Scientist: The target is the divalent ion tolerance protein from Alphaproteobacteria.

Target sequence: MSITTNFFLAYITTKNEEEALTLANFAVEKNLAACGNIFPKMKSVYKWNKKLQNDDETLLILKTNSSKYPLLKKLIKEKHSYEVPCILKIPIDDGNKEYLKWIDDSLI

Starting minibinder sequence: GHHSNMTEEDMERFIDERIDAALRAARKKAAKTGSKKEQEAIIDEAEYNAFGRVTRQLDELLAQ

A model of the two together, with the target as the first chain:
């Protein structure tokens, strides 16, 4: 029997590019993500303790599947510098089928 | 045939139990050394090995 595989983007914010690269390298090396994209300059606007905050952060996008995402999430939580890190699972509804297969093959 | 299908919650529990136990043991071992650099190395190595081990264990369970 085979499991049904769904594909996801893991959406992660980090304090800087160095952290994003460290997380991405670990995740890809352990076959928990097929690849990562790092967007080094992002403005974050949010409230913390009811006060408006403006921060410079880095966006990390990791491409993975349903079988690897739970361990990927644990990895990010353990290694992330924030106490309450932004880690979101975004489903990939459709895409280039050869590329999606490459994601699965990269995670075996 | 039908096989054990782990839910996302089942996988999270399996992961947490094993990773947390490995890191607790590594932190206890590291606390017995004097150097901060040696402590970090012990914890880093244990973490690296634990994620590798749990990856393999999950792969085997999901393949059943």
């Amino acid at each position: 029997m085979s499991i049904t595989t769904n594909f996801f983007l893991a959406y992660i914010t980090t304090k800087n590019e160095e952290e994003a690269l460290t997380l991405a390298n670990f995740a890809v090396e352990k076959n928990l993500a097929a690849c990562g994209n790092i967007f080094p300059k992002m403005k974050s606007v949010y409230k913390w303790n009811k006060k408006l905050q403006n921060d410079d952060e880095t966006l990390l996008i990791l491409k993975t599947n349903s079988s690897k995402y739970p361990l990927l999430k644990k990895l990010i939580k353990e290694k992330h510098s924030y106490e309450v890190p932004c880690i979101l699972k975004i489903p990939i509804d459709d895409g280039n089928k050869e590329y999606l297969k490459w994601i699965d093959d990269s995670l075996i | 045939g039908h096989h054990s299908n782990m839910t996302e919650e089942d996988m999270e529990r399996f992961i947490d139990e094993r990773i947390d136990a490995a890191l607790r043991a590594a932190r206890k071992k590291a606390a017995k050394t004097g150097s901060k650099k040696e402590q970090e190395a012990i914890i880093d190595e244990a973490e690296y090995n634990a994620f590798g081990r749990v990856t393999r264990q999950l792969d085997e369970l999901l393949a059943q």

Colleague: All structures and binding effects here are computed, and experiments would be needed to confirm them.

Scientist: Is predicted binding gained or reduced with N5->K, in a loop of the binder?

Colleague: Neither; it's about the same. Neither side chain makes lasting contact with the target, so the added charge probably has nothing to act on. N5 stays.

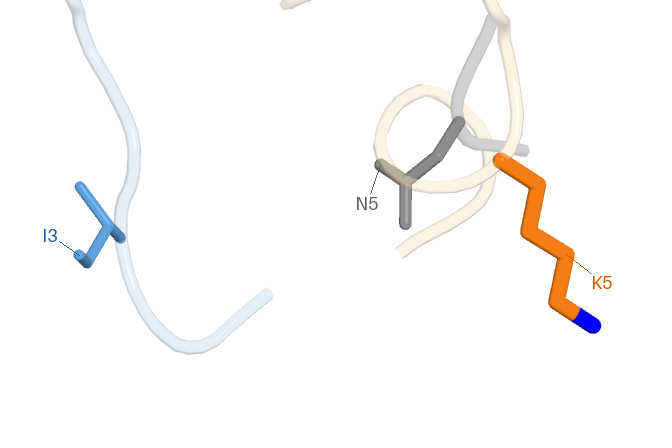
N5->K and target I3, with the old side chain gray, the new one orange and target residues blue. In every panel, a dashed line is a polar contact in that particular model; the text goes by what most predictions agree on, which may be fewer bonds.

Scientist: Does D20->N, in binder helix 1, reduce the modelled affinity?

Colleague: No, it leaves it much as is. Aspartate forms a salt bridge with target K74 but sits near the like-charged target E78. Asparagine hydrogen-bonds to K74 without that repulsion, perhaps an even trade. D20 stays.

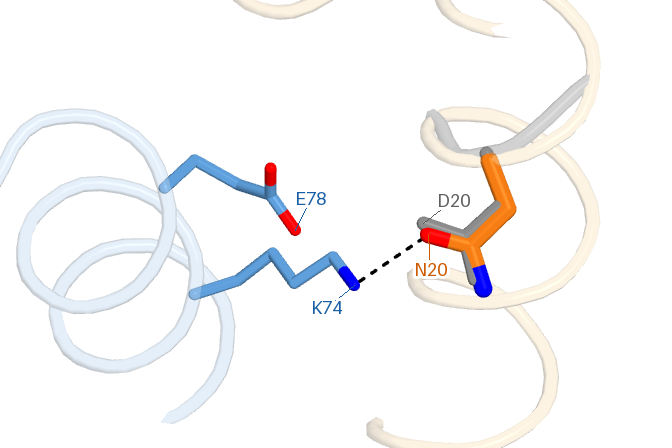
D20->N with target K74 and E78.

Scientist: Tell me if V54->W, in helix 2, compromises predicted binding.

Colleague: Yes, severely. Valine rests against target L71, whereas the tryptophan variant cannot be placed reliably. The large ring may not fit, though there is no dependable structure to show it.

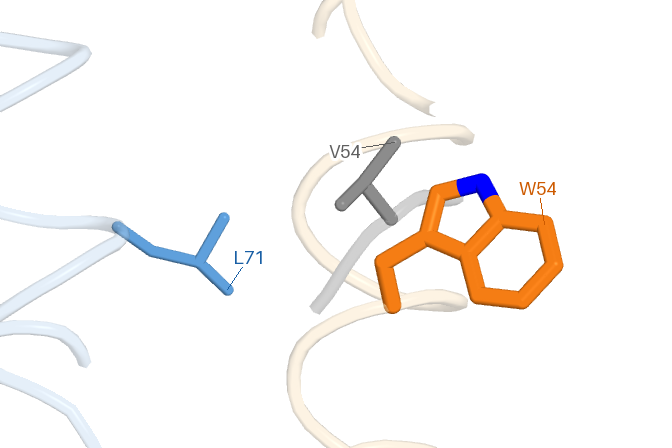
V54->W with target L71.

Scientist: Does the Y48->W variant, in helix 2, lose or gain affinity?

Colleague: It gains predicted affinity and becomes the best design so far. Both residues lie against target F26, E29 and K30 and make a backbone hydrogen bond to K30. The contacts don't explain the gain, though the broader ring may cover that patch better.

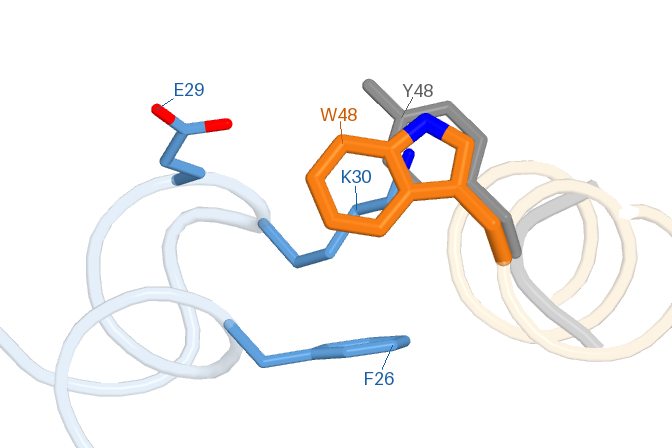
Y48->W with target F26, E29 and K30.

Scientist: With W48 in place, is binding gained or reduced with L23->E, in helix 1?

Colleague: Reduced, by prediction. Leucine leans on target E78, and glutamate puts a negative charge beside it, which probably repels. Binder F51 also loses contact with target F26.

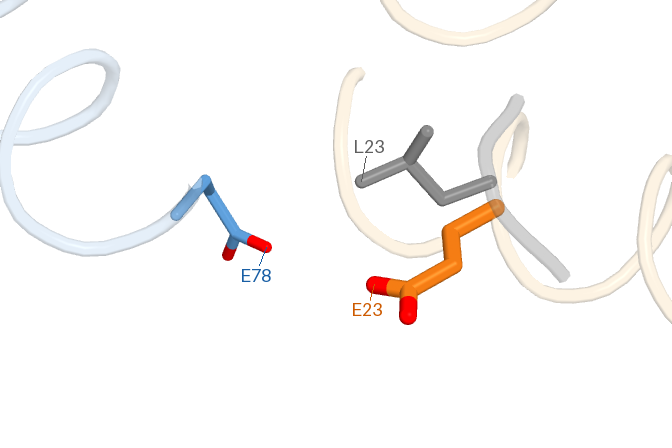
L23->E with target E78.

Scientist: Does L62->W, near the end of helix 2, reduce the computed affinity?

Colleague: Yes, it reduces it. Both side chains touch target S67, and binder D16 even gains packing against target K74, so the contacts leave the loss unexplained.

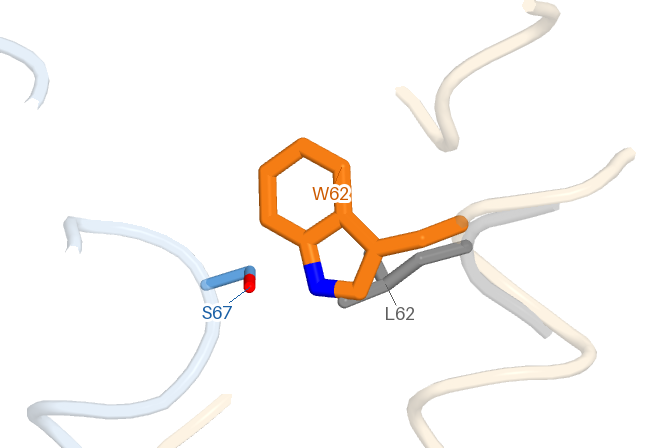
L62->W with target S67.

Scientist: Tell me if E47->M, in helix 2, compromises binding.

Colleague: It's predicted to strengthen it, so M47 is carried forward. Glutamate pairs with target K79 but lies close to target E78. Methionine packs against both and reaches target F26, while binder D44 takes over the K79 salt bridge. The benefit plausibly comes from replacing repulsion with nonpolar contact while K79 keeps a partner.

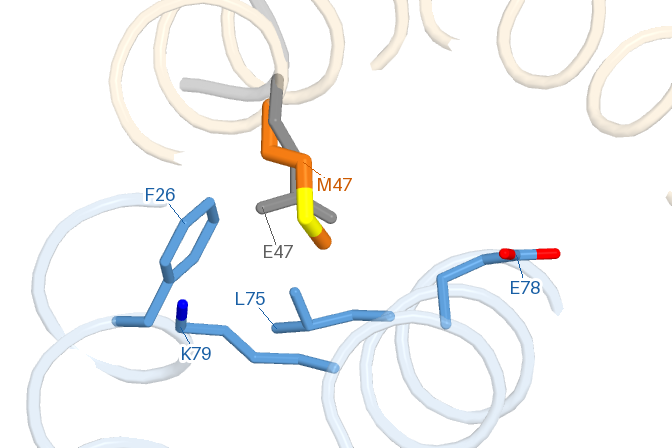
E47->M with target F26, L75, E78 and K79.

Scientist: Does I19->F, in helix 1, lose or gain affinity relative to the best design so far?

Colleague: It loses a great deal of predicted affinity. Isoleucine sits against target K74, and phenylalanine extends to target E78 too. But binder L23, M47 and W48 lose their contacts with target E78, F26 and E29, respectively, suggesting that the ring disturbs the surrounding fit.

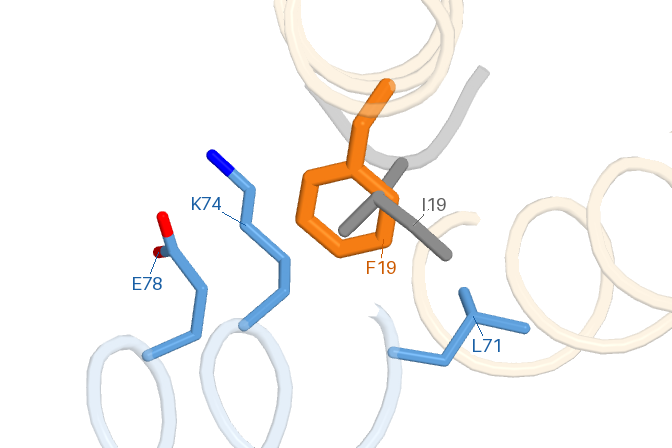
I19->F with target L71, K74 and E78.

Scientist: Is modelled binding gained or reduced with I15->V, in helix 1?

Colleague: Reduced. Isoleucine spans target P70, L71 and K74, while the shorter valine misses P70. New packing by binder D16 and T55 apparently doesn't compensate.

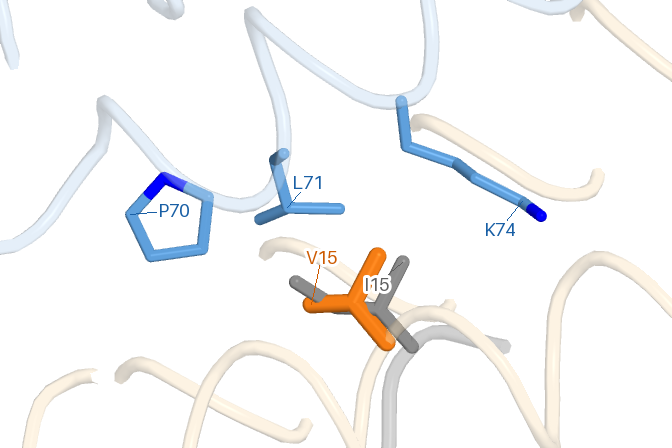
I15->V with target P70, L71 and K74.

Scientist: Does D44->E, in helix 2, reduce the expected affinity?

Colleague: No, it stays about level. Either acid forms the salt bridge with target K79, whose flexible side chain probably accommodates both lengths. D44 is retained.

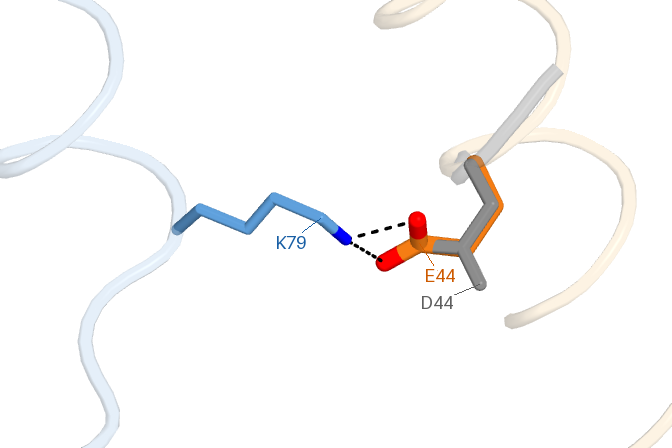
D44->E with target K79.

Scientist: Tell me if L62->Q compromises binding.

Colleague: No, predicted binding is intact but no better, so L62 stays. Glutamine meets target S67 just as leucine does. This position seems not to need a hydrophobic residue, and tryptophan's problem may be its bulk.

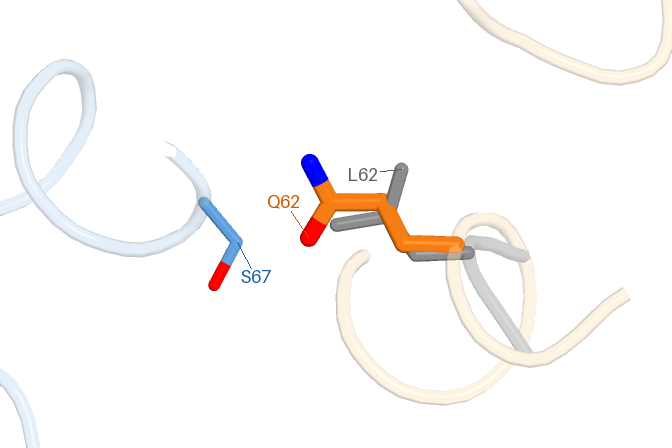
L62->Q with target S67.

Scientist: Does the E12->I variant, in helix 1, lose or gain affinity?

Colleague: Neither gain nor loss is predicted, and E12 remains. A salt bridge with target K73 gives way to a glancing contact with target P70. That bridge may contribute little, as is common when water competes for the charges.

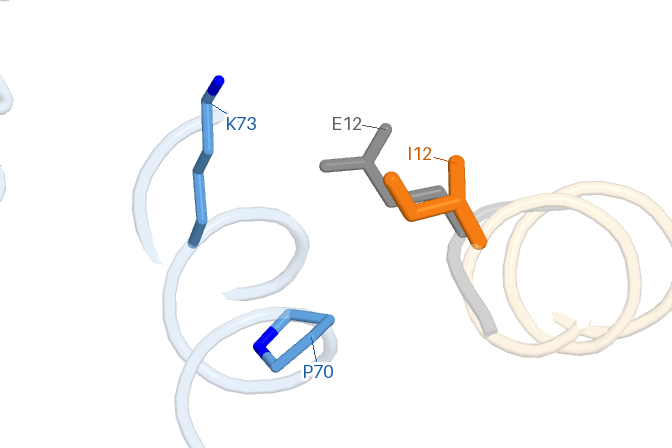
E12->I with target P70 and K73.

Scientist: Is computed binding gained or reduced with F51->H, in helix 2?

Colleague: Greatly reduced. Phenylalanine nestles among target F26, L71, K74 and L75. Histidine keeps the leucines but trades F26 and K74 for target L32 and K30, hydrogen-bonding to the K30 backbone. Binder M47 and W48 lose target F26 as well. The smaller, polar ring seems a poor match for this hydrophobic patch.

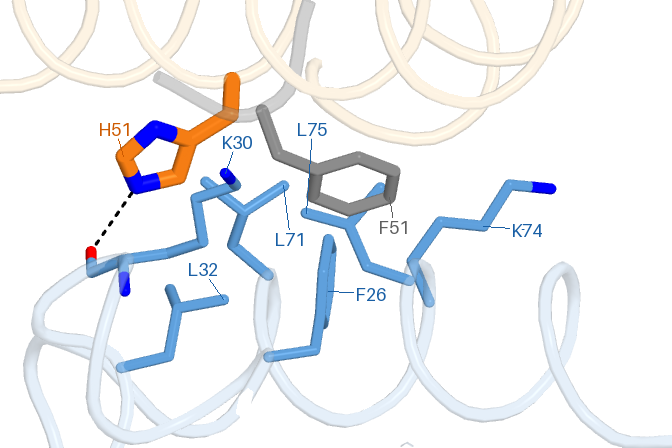
F51->H with target F26, K30, L32, L71, K74 and L75.

Scientist: Does D20->H reduce the binder's predicted affinity?

Colleague: Yes, sharply. The salt bridge with target K74 disappears, and histidine finds no stable partner on the target. Since asparagine keeps a hydrogen bond to K74 and is tolerated, a polar link there appears to matter more than the charge itself.

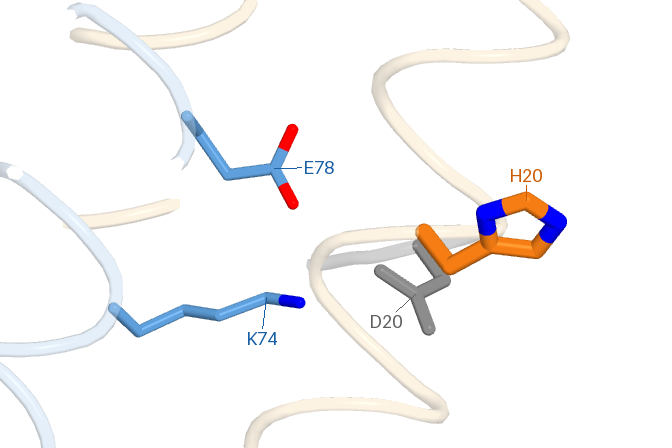
D20->H with target K74 and E78.

Scientist: Tell me if L23->R compromises binding.

Colleague: Yes, modelled binding is badly compromised. Arginine replaces leucine's packing against target E78 with a salt bridge, but brings positive charge near target K74. Binder M47 also loses target F26 and K79. With both glutamate and arginine faring poorly, an uncharged side chain probably suits this spot beside opposite charges.

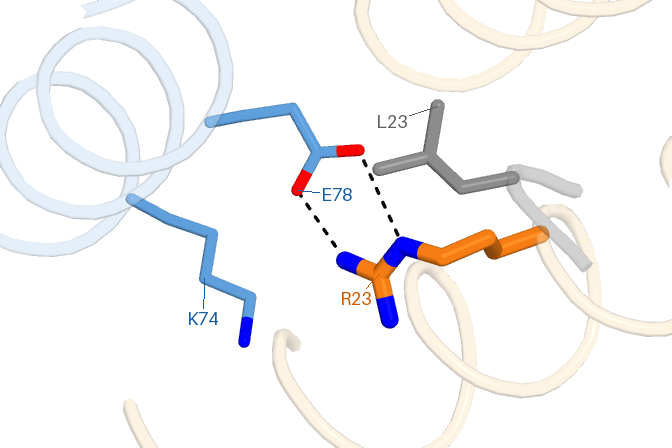
L23->R with target K74 and E78.

Scientist: Does the D59->G variant, in helix 2, lose or gain affinity?

Colleague: It loses predicted affinity. Aspartate forms a salt bridge with target K68, which glycine cannot replace. Glycine also tends to destabilize helices, so either effect could contribute.

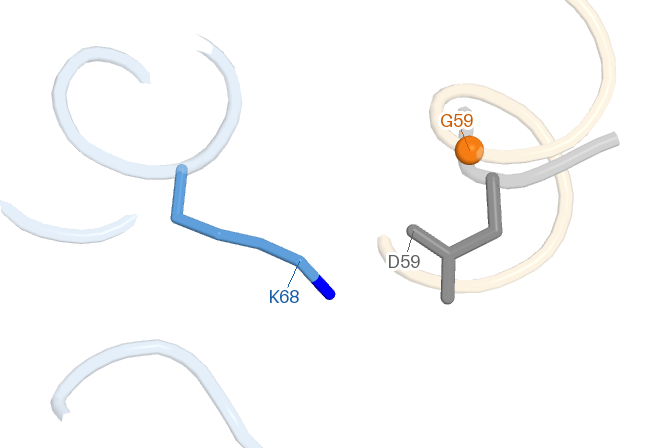
D59->G with target K68.

Scientist: Is predicted binding gained or reduced with T55->N, in helix 2?

Colleague: Gained, and the substitution is kept. Threonine only grazes target K30, L32, K68 and L71. Asparagine hydrogen-bonds to the K30 backbone and to K68, and settles against L32 and L71. Its amide, both a donor and an acceptor, likely reaches partners that threonine's hydroxyl cannot.

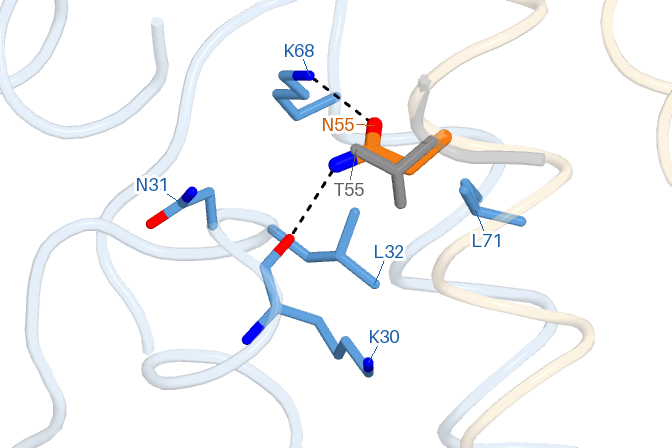
T55->N with target K30, N31, L32, K68 and L71.

Scientist: Which design is best overall?

Colleague: E47->M/Y48->W/T55->N, which is predicted to bind far better than the starting design and has a confidently modelled interface.

Final sequence: GHHSNMTEEDMERFIDERIDAALRAARKKAAKTGSKKEQEAIIDEAMWNAFGRVNRQLDELLAQ

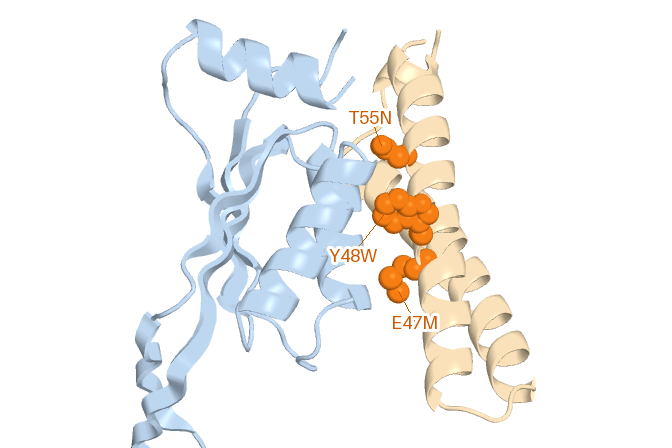
The final complex, with the target pale blue, the binder pale orange and the side chains from E47->M/Y48->W/T55->N as orange spheres.

Scientist: What does this target want from a binder?

Colleague: The predictions favor a closely fitted nonpolar center. Binder F51 sits among target F26, L71, K74 and L75, with a broad aromatic at binder position 48 and a flexible, uncharged methionine at 47 also covering F26. Around these, the binder does best with aliphatic residues of the sizes it already has: I15, I19, L23 and V54.

They also favor polar partners for the target's lysines: an acid or amide at binder position 20 for K74, either acid at 44 for K79, and asparagine at 55 and aspartate at 59 for K68, with the asparagine also reaching the target's K30 backbone. Binder positions 5, 12 and 62 tolerate some change.

On the binder, the predictions argue against large rings at 19, 54 and 62, histidine at 20 or 51, either charge at 23, a shorter side chain at 15 and glycine at 59. A new salt bridge or hydrogen bond seems a poor bargain when it costs packing around target F26.